# Designing an antibody against a bacterial 2Fe-2S domain

The target is a bacterial protein containing a 2Fe-2S iron-sulfur cluster binding domain. Its site combines a cysteine-rich loop, a hydrophobic patch and several acidic side chains.

Target sequence: MADDTIQLEVDLDGAHHTLACGRNEPLLTAMLRLGLKAPHSCRMGECGTCMCTLLEGKVHLRNNEVLDPDDLAQGWILACQAIADTPTVKVKFPD

Starting antibody Fv: VH: EVQLVESGGGVVQPGGSLRLSCVASGFTVSDYSFNWVRQAPGKGLEWVAFVNRIINKKYYAESVRGRFTISRDDSKNTVFLQMDSLRPEDTAIYYCAKDPGYRKGSSAPHYFDHWGQGTLVTVSS VL: QSALTQPASVSGSPGQSITISCTGTSSDVRHRYHVSWYRQHPGEAPKAIIFDASKRPSGISNRFSGSKFGNTASLTISGLQAEDEADYYCAALVKRRRTLFGGGTKVTVL

The predicted pose of the binder on its target:
């Protein structure tokens, strides 16, 4: 792994994608930069449109005004606010 | 042809229950998120409840939390508001409103883009 | 404080421009992406006229414009007409995925 990137795997609309994501780059920002049509709206942690499940790895959220502790325990994250804490992160958007 | 039609309003005593329905036509309920918004006679708008498209996550105003339940039945193309332990201050016209921001596979704004005509709930003895 | 602050009423003559303010605390409006405005004629359901602070839904006249600066969102109606006489509400998406409405502004066309 490059010292400034992590490996981001994304399941979106039945397709699997592998991306390079910056170590301090929100996961959604990497997805949009590479042309994925990931769901989003506010990009500020306020609306929940970018909700996805964390399947592998760990992240922290810069801001979260939508997910409660039970949602987090079930693996929900906000792609627009999530920063990877591990060298590989895998997420899945709902169908 | 896009329509939201609320029903189930009426007169009920304090402590009673009502179930409001919001039947959608011209679009598919499972593609969107929904709100209930109420307006007491002569007063402004008050947001009541929201259900998201993704996992049916539900959010409520504090004034109704624990007493009201928003839900939907995609097979009937219908959104519901179950109202329990009704109080006189719940008297209002109740509107169902669509949120375009959750359409699958796209990014869209969050606002109330279509509203029903409302159904009146009166809580009095 | 739980409501966005709007003036109770604003009036203008036909052809004039009027502006309705919508002010919250710094946590209510300043960083909020989803600010919207609704018009309600007497006896009718509200209708969206502005979303995302400044954008118009399809079919809404360009006489309606919106802006946001700091803690204040503004709705401007130019070329005021008789049918603009109505109640106007701002709304913002706030913490815990809730919507907060302003108290409403009655617009009177003199």
């Amino acid at each position: 792994m490059a010292d400034d990137t992590i490996q981001l795997e994304v399941d979106l609309d039945g397709a699997h994608h592998t991306l390079a994501c910056g170590r301090n780059e929100p996961l959604l920002t990497a997805m949009l930069r590479l042309g994925l049509k990931a769901p989003h709206s506010c990009r500020m942690g306020e609306c929940g449109t970018c909700m996805c499940t964390l399947l592998e790895g760990k992240v922290h959220l810069r801001n979260n005004e939508v997910l409660d502790p039970d949602d987090l325990a079930q693996g929900w994250i906000l792609a627009c606010q999530a920063i990877a804490d591990t060298p590989t992160v895998k997420v899945k958007f709902p169908d | 042809e896009v329509q939201l039609v609320e029903s189930g309003g009426g007169v009920v005593q304090p402590g009673g229950s009502l179930r409001l329905s919001c039947v959608a036509s011209g679009f598919t309920v499972s593609d969107y998120s929904f709100n209930w918004v109420r307006q007491a006679p002569g007063k402004g708008l008050e947001w009541v409840a929201f259900v998201n498209r993704i996992i049916n996550k539900k959010y409520y105003a504090e004034s109704v939390r624990g007493r009201f339940t928003i839900s939907r039945d995609d097979s009937k193309n219908t959104v519901f508001l179950q109202m329990d332990s009704l109080r006189p201050e719940d008297t209002a016209i109740y509107y169902c409103a669509k949120d375009p921001g959750y359409r699958k596979g796209s990014s869209a704004p969050h606002y109330f883009d279509h509203w029903g005509q409302g159904t009146l709930v009166t809580v009095s003895s | 404080q739980s409501a966005l602050t709007q003036p109770a009423s604003v009036s203008g003559s036909p052809g004039q421009s009027i502006t309705i303010s919508c002010t919250g605390t710094s946590s209510d409006v300043r960083h909020r992406y989803h600010v919207s405005w609704y018009r309600q004629h007497p006896g009718e359901a509200p209708k969206a006229i502005i979303f995302d602070a400044s954008k118009r839904p399809s079919g809404i006249s360009n006489r309606f414009s919106g802006s946001k600066f700091g803690n204040t969102a503004s709705l401007t109606i130019s070329g005021l007409q008789a049918e603009d006489e109505a109640d106007y509400y701002c709304a913002a998406l706030v913490k815990r995925r809730r919507t907060l409405f302003g108290g409403g502004t009655k617009v009177t066309v003199l």

All structures and effects described here are computed predictions, and real binding may differ. Numbering is sequential along each chain. Antibody residues are marked VH or VL, and unmarked residues belong to the target.

Initially, CDR-H2 covered Met51 and Trp76, with VH Lys57 forming salt bridges to Asp68 and Asp71. CDR-H3 and the light chain met the loop from His40 to Thr49, and CDR-L3 also reached Glu65 and Val66.

## Step 1: VH Lys104→His

VH Lys104, in CDR-H3, only grazed Asp13. With histidine, predicted affinity was essentially unchanged, and the starting design was retained. The new side chain made no lasting contact, suggesting that this position contributed little.

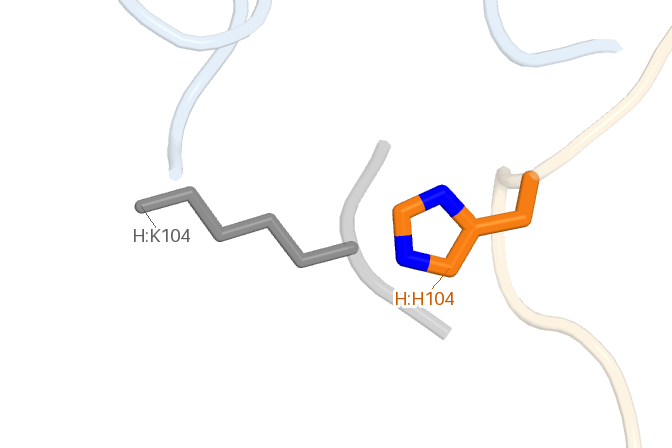
VH Lys104→His, with no target residue near enough to draw; close-ups show old side chains in gray, new ones in orange and target residues in blue. Here and below, any dashes link polar atoms that lie close in one sampled model; the text goes by what most predictions agree on, which may be fewer bonds.

## Step 2: VL Arg97→Trp

In CDR-L3, VL Arg97 lay against Cys47 and Val66 and hydrogen-bonded to the Cys47 backbone. The tryptophan variant ranked about level and was not kept. It preserved that bond and rested on Met51 and Val66, so either large side chain apparently served.

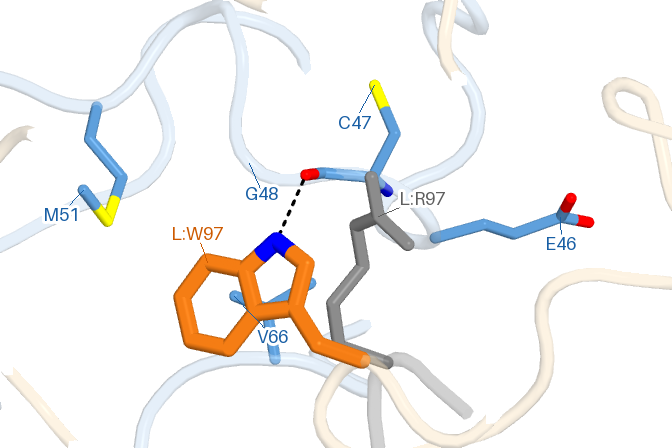
VL Arg97→Trp with Cys47, Met51 and Val66.

## Step 3: VH Ile54→Ser

VH Ile54, in CDR-H2, packed against Met51, Trp76 and Pro94. Predicted affinity decreased with serine, which was discarded. Only the Pro94 contact survived. A small polar residue probably covered this hydrophobic patch poorly, and a new salt bridge from VH Lys104 to Asp13 did not compensate.

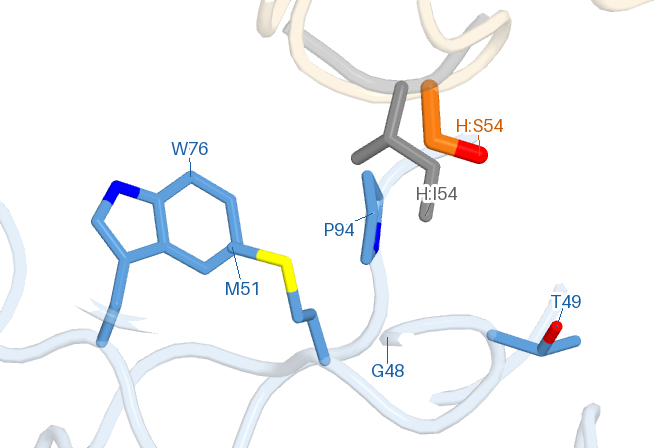
VH Ile54→Ser beside Met51, Trp76 and Pro94.

## Step 4: VH His110→Val

VH His110, in CDR-H3, touched Cys47 and hydrogen-bonded to Thr49. Valine made little difference to the ranking and was not adopted. It merely brushed Ser41, implying that the histidine's contacts were dispensable here.

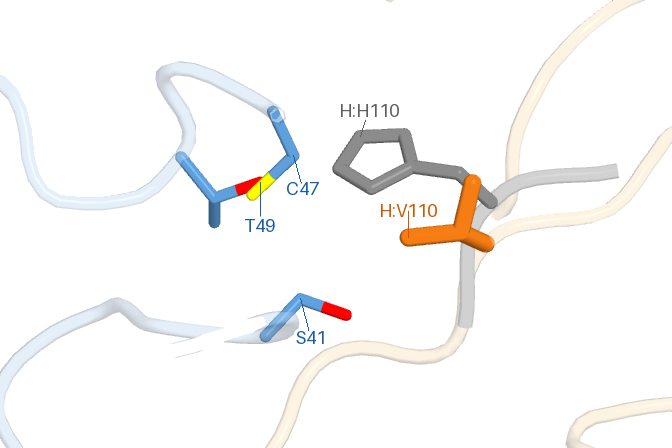
VH His110→Val near Ser41, Cys47 and Thr49.

## Step 5: VH Tyr102→Lys; VL Leu93→Ala, Lys95→His and Arg97→Lys

VH Tyr102 had no stable contact. In CDR-L3, VL Leu93 touched Cys47, VL Lys95 touched Glu65, and VL Arg97 held Cys47 and Val66. The combination ranked far worse and was dropped. No reliable binding geometry emerged. Altering several CDR-L3 contacts at once may have been responsible, but no single substitution could be blamed.

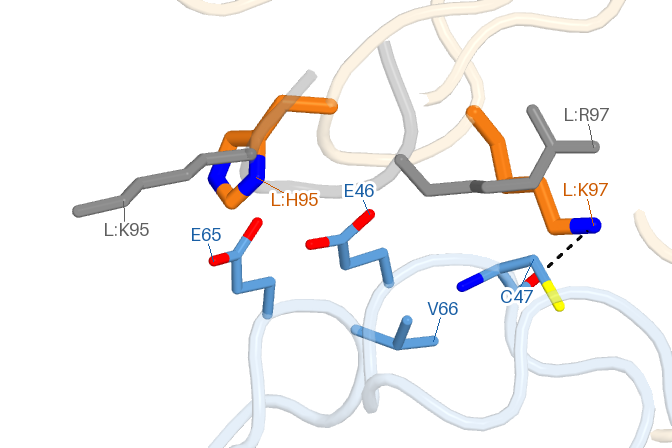
VL Arg97→Lys and Lys95→His with Glu46, Cys47, Glu65 and Val66.

## Step 6: VL Tyr33→Ser

The ring of VL Tyr33, in CDR-L1, rested on Cys42. Serine left predicted affinity about the same, so the starting design stood. Although the shorter side chain hardly reached Cys42, that packing seemed to matter little.

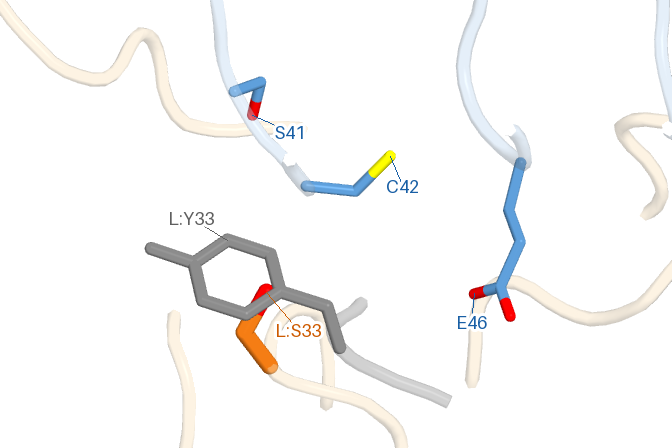
VL Tyr33→Ser near Ser41, Cys42 and Glu46.

## Step 7: VH Ile55→Phe, Tyr59→Ile and His110→Asn; VL His34→Leu

VH Ile55 covered Met51 and Trp76. VH Tyr59, VH His110 and VL His34 hydrogen-bonded to the Val66 backbone, Thr49 and Ser41, respectively. This variant was predicted to bind more weakly and was rejected. Its placement was uncertain. Replacing polar groups with hydrocarbon at VH 59 and VL 34 was one possible cause.

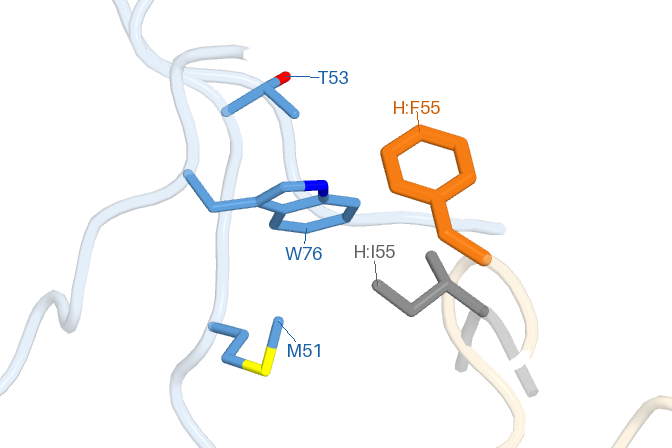
VH Ile55→Phe beside Met51, Thr53 and Trp76.

## Step 8: VH Ser107→His

VH Ser107, in CDR-H3, sat against His40. The histidine variant ranked better and became the best design so far. Its ring reached both His40 and Ser41, probably covering more of the loop than serine could.

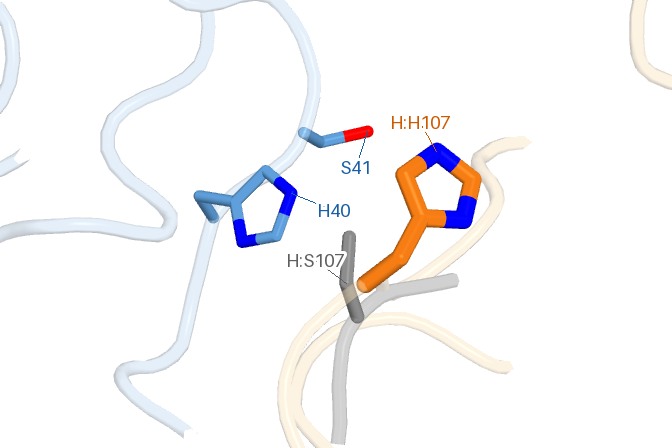
VH Ser107→His with His40 and Ser41.

## Step 9: VH Arg53→Leu, Ile54→Thr, Tyr59→Phe and Ser106→Leu

VH Arg53 and VH Tyr59 hydrogen-bonded to the backbones of Asp95 and Val66. VH Ile54 covered the hydrophobic patch, while VH Ser106 touched Lys37 and bonded backbone to backbone with His40. Predicted affinity decreased sharply, and the set was discarded. The complex could not be modelled with confidence. Losing two hydrogen-bonding side chains while shrinking VH 54 plausibly contributed.

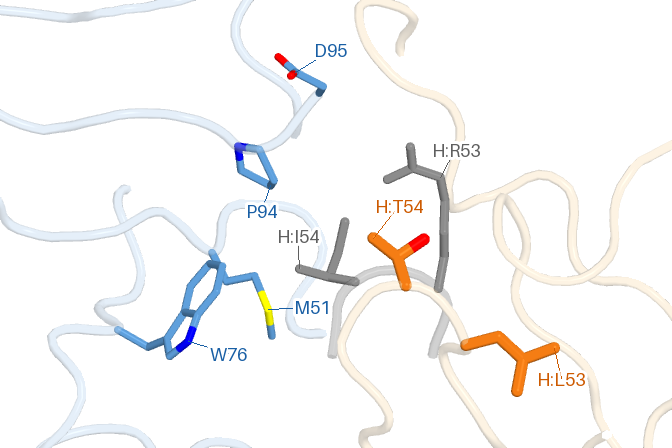
VH Ile54→Thr and Arg53→Leu with Met51, Trp76, Pro94 and Asp95.

## Step 10: VL Arg96→Tyr

VL Arg96, in CDR-L3, hydrogen-bonded to Glu65 through its backbone. Tyrosine ranked worse, so arginine stayed. A backbone bond persisted, although VH Tyr59 no longer packed against Val66. The local contacts explained little, but removing a positive charge near an acidic surface may have been costly.

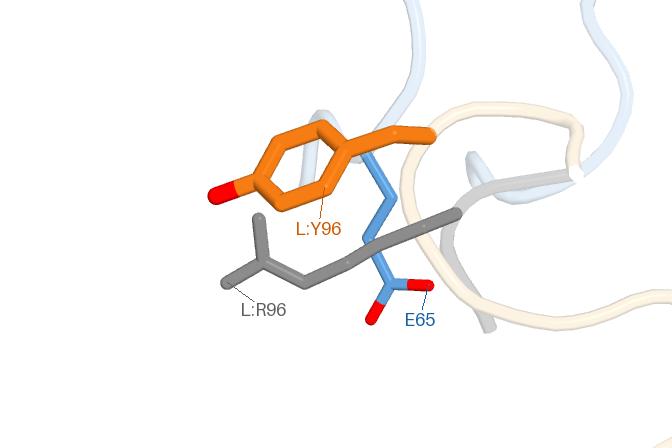
VL Arg96→Tyr beside Glu65.

## Step 11: VH Ala108→Val

The backbone of VH Ala108, in CDR-H3, hydrogen-bonded to His40 and Ser41. With valine, the antibody was predicted to bind more tightly, making it the best design so far. Both bonds remained, and the branched side chain reached Thr49. This added packing probably outweighed a lost contact between VH Tyr102 and Pro39.

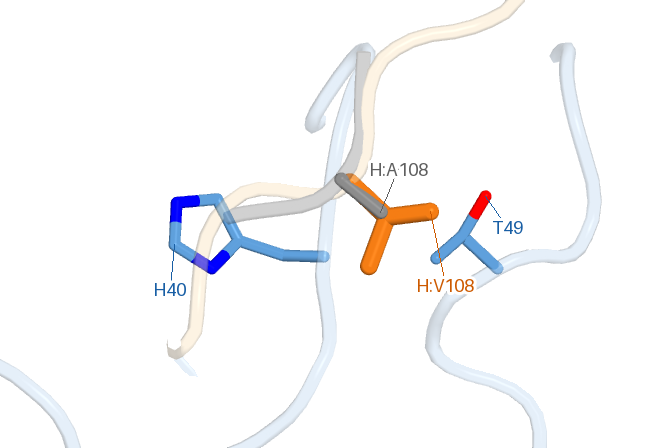
VH Ala108→Val with His40 and Thr49.

## Step 12: VH Arg53→Lys; VL Arg32→Pro, Lys95→Asn and Arg96→Met

At this stage, VH Arg53 and VL Arg96 only skimmed Asp95 and Glu65, respectively. VL Lys95 lay against Glu65, and VL Arg32 had no stable partner. The variant ranked far worse and was set aside. The antibody shifted: VL Met96 settled on Gly48 and Met51, VH Ile54 left Met51 and Trp76, and VH Tyr59 lost its bond to Val66. New contacts elsewhere apparently could not offset this, though which substitution drove the shift was unclear.

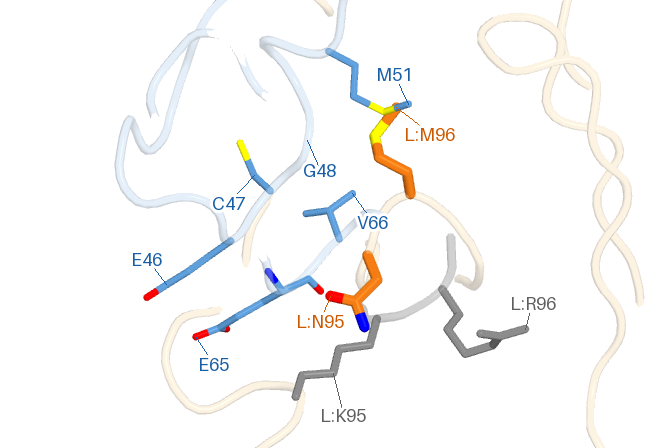
VL Arg96→Met and Lys95→Asn with Gly48, Met51, Glu65 and Val66.

## Step 13: VH Ile55→Arg, Gly105→Asp and Ser106→Gly; VL Arg32→Gly

VH Ile55 rested on Met51 and Trp76, while VH Ser106 touched Lys37 and made backbone bonds to His40. Neither VH Gly105 nor VL Arg32 had a steady contact. Predicted affinity increased, and all four substitutions were carried forward.

VH Arg55 kept the hydrophobic contacts and added a salt bridge to Asp71 and a hydrogen bond to Gln74. VH Asp105 paired with Lys37, VH Gly106 retained the His40 bonds, and VL Gly32 had no lasting partner. The new charge pairs were a likely explanation, but this step could not apportion credit.

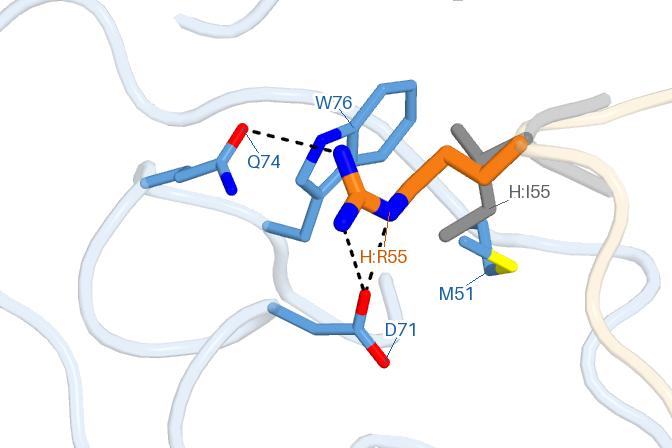
VH Ile55→Arg with Met51, Asp71, Gln74 and Trp76.

## Step 14: VH Arg55→Thr

VH Arg55 spanned the hydrophobic patch and its polar rim at Asp71 and Gln74. Threonine ranked worse and was not kept. It still touched Met51 and Trp76 but missed the rim, and neighbouring VH Ile54 lost its hold on those two residues. Arginine probably suited this position because its long stem could pack while its charged tip reached Asp71.

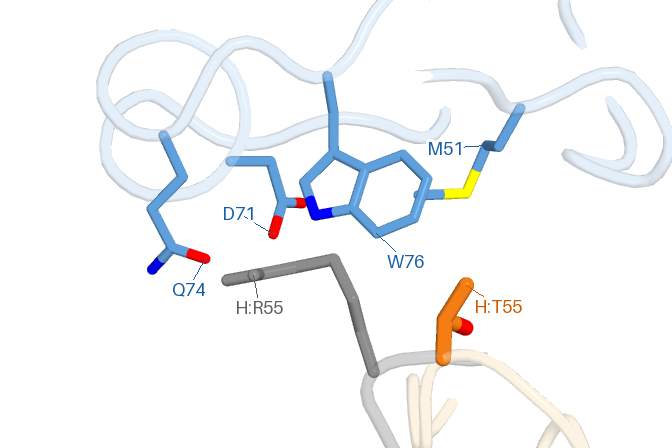
VH Arg55→Thr with Met51, Asp71, Gln74 and Trp76.

## Step 15: VH Tyr32→His, Asn52→Leu, Asp105→Gly and His110→Ile

VH Tyr32 had no steady contact, and VH Asn52 grazed Met51. VH Asp105 paired with Lys37, and VH His110 hydrogen-bonded to Thr49. Weaker binding was predicted, so the best design so far stood. VH Ile110 packed against Ser41 and Cys47, but the Thr49 bond and Lys37 salt bridge disappeared, as did a bridge from VH Arg103 to Asp13. The lost charge pairs may have outweighed the packing.

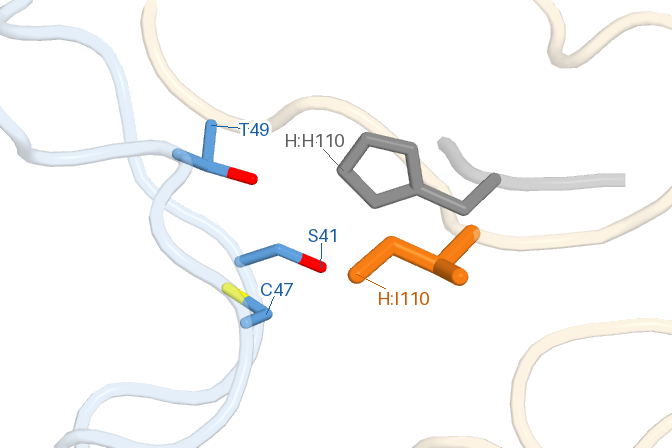
VH His110→Ile near Ser41, Cys47 and Thr49.

## Step 16: VH Asp105→Val

VH Asp105, in CDR-H3, formed a salt bridge with Lys37. Predicted affinity decreased with valine, and aspartate was retained. Valine touched the lysine but could not complement its charge, and VH Gly106 lost one bond to His40. Like the glycine variant, this pointed to a preference for an acidic side chain.

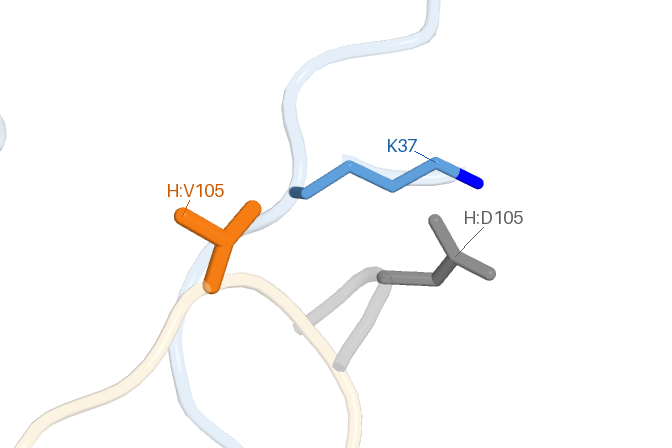
VH Asp105→Val beside Lys37.

## What the target wants from a binder

The best design came from step 13. It ranked far better than the start, with a confidently predicted interface, and carried VH Arg55, Asp105, Gly106, His107 and Val108, together with VL Gly32.

Final antibody Fv: VH: EVQLVESGGGVVQPGGSLRLSCVASGFTVSDYSFNWVRQAPGKGLEWVAFVNRIRNKKYYAESVRGRFTISRDDSKNTVFLQMDSLRPEDTAIYYCAKDPGYRKDGHVPHYFDHWGQGTLVTVSS VL: QSALTQPASVSGSPGQSITISCTGTSSDVRHGYHVSWYRQHPGEAPKAIIFDASKRPSGISNRFSGSKFGNTASLTISGLQAEDEADYYCAALVKRRRTLFGGGTKVTVL

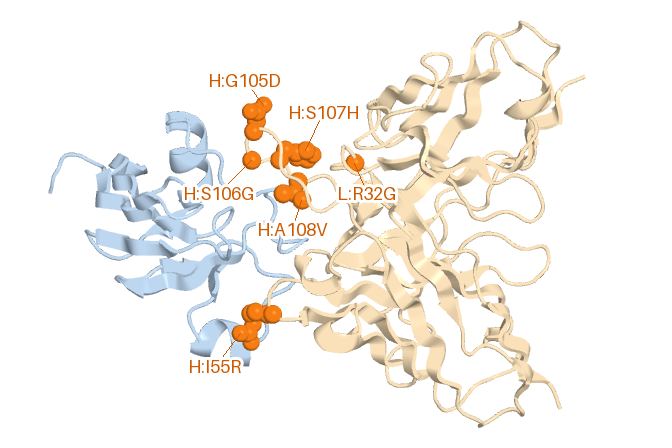
The final complex, with the target in pale blue, the antibody in pale orange and side chains that differ from the start as orange spheres.

The predictions favor hydrophobic coverage of Met51, Trp76 and Pro94 by VH Ile54, with a long, basic residue at VH 55 reaching Asp71. VH Lys57 and VH Tyr59 supported this region through salt bridges and a backbone hydrogen bond, though neither was tested alone.

In CDR-H3, they favor an acidic residue at VH 105 facing Lys37, and a small branched one at VH 108 that reaches Thr49 while preserving backbone bonds to His40 and Ser41. Histidine outranked serine at VH 107, although its contacts were not evident in the final model. In CDR-L3, arginine was preferred to tyrosine at VL 96.

VH 104, VH 110, VL 33 and VL 97 each tolerated the single substitution tried. The predictions argue against shortening VH 54 or VH 55, removing the charge at VH 105, or replacing several established CDR-H2 or CDR-L3 contacts at once.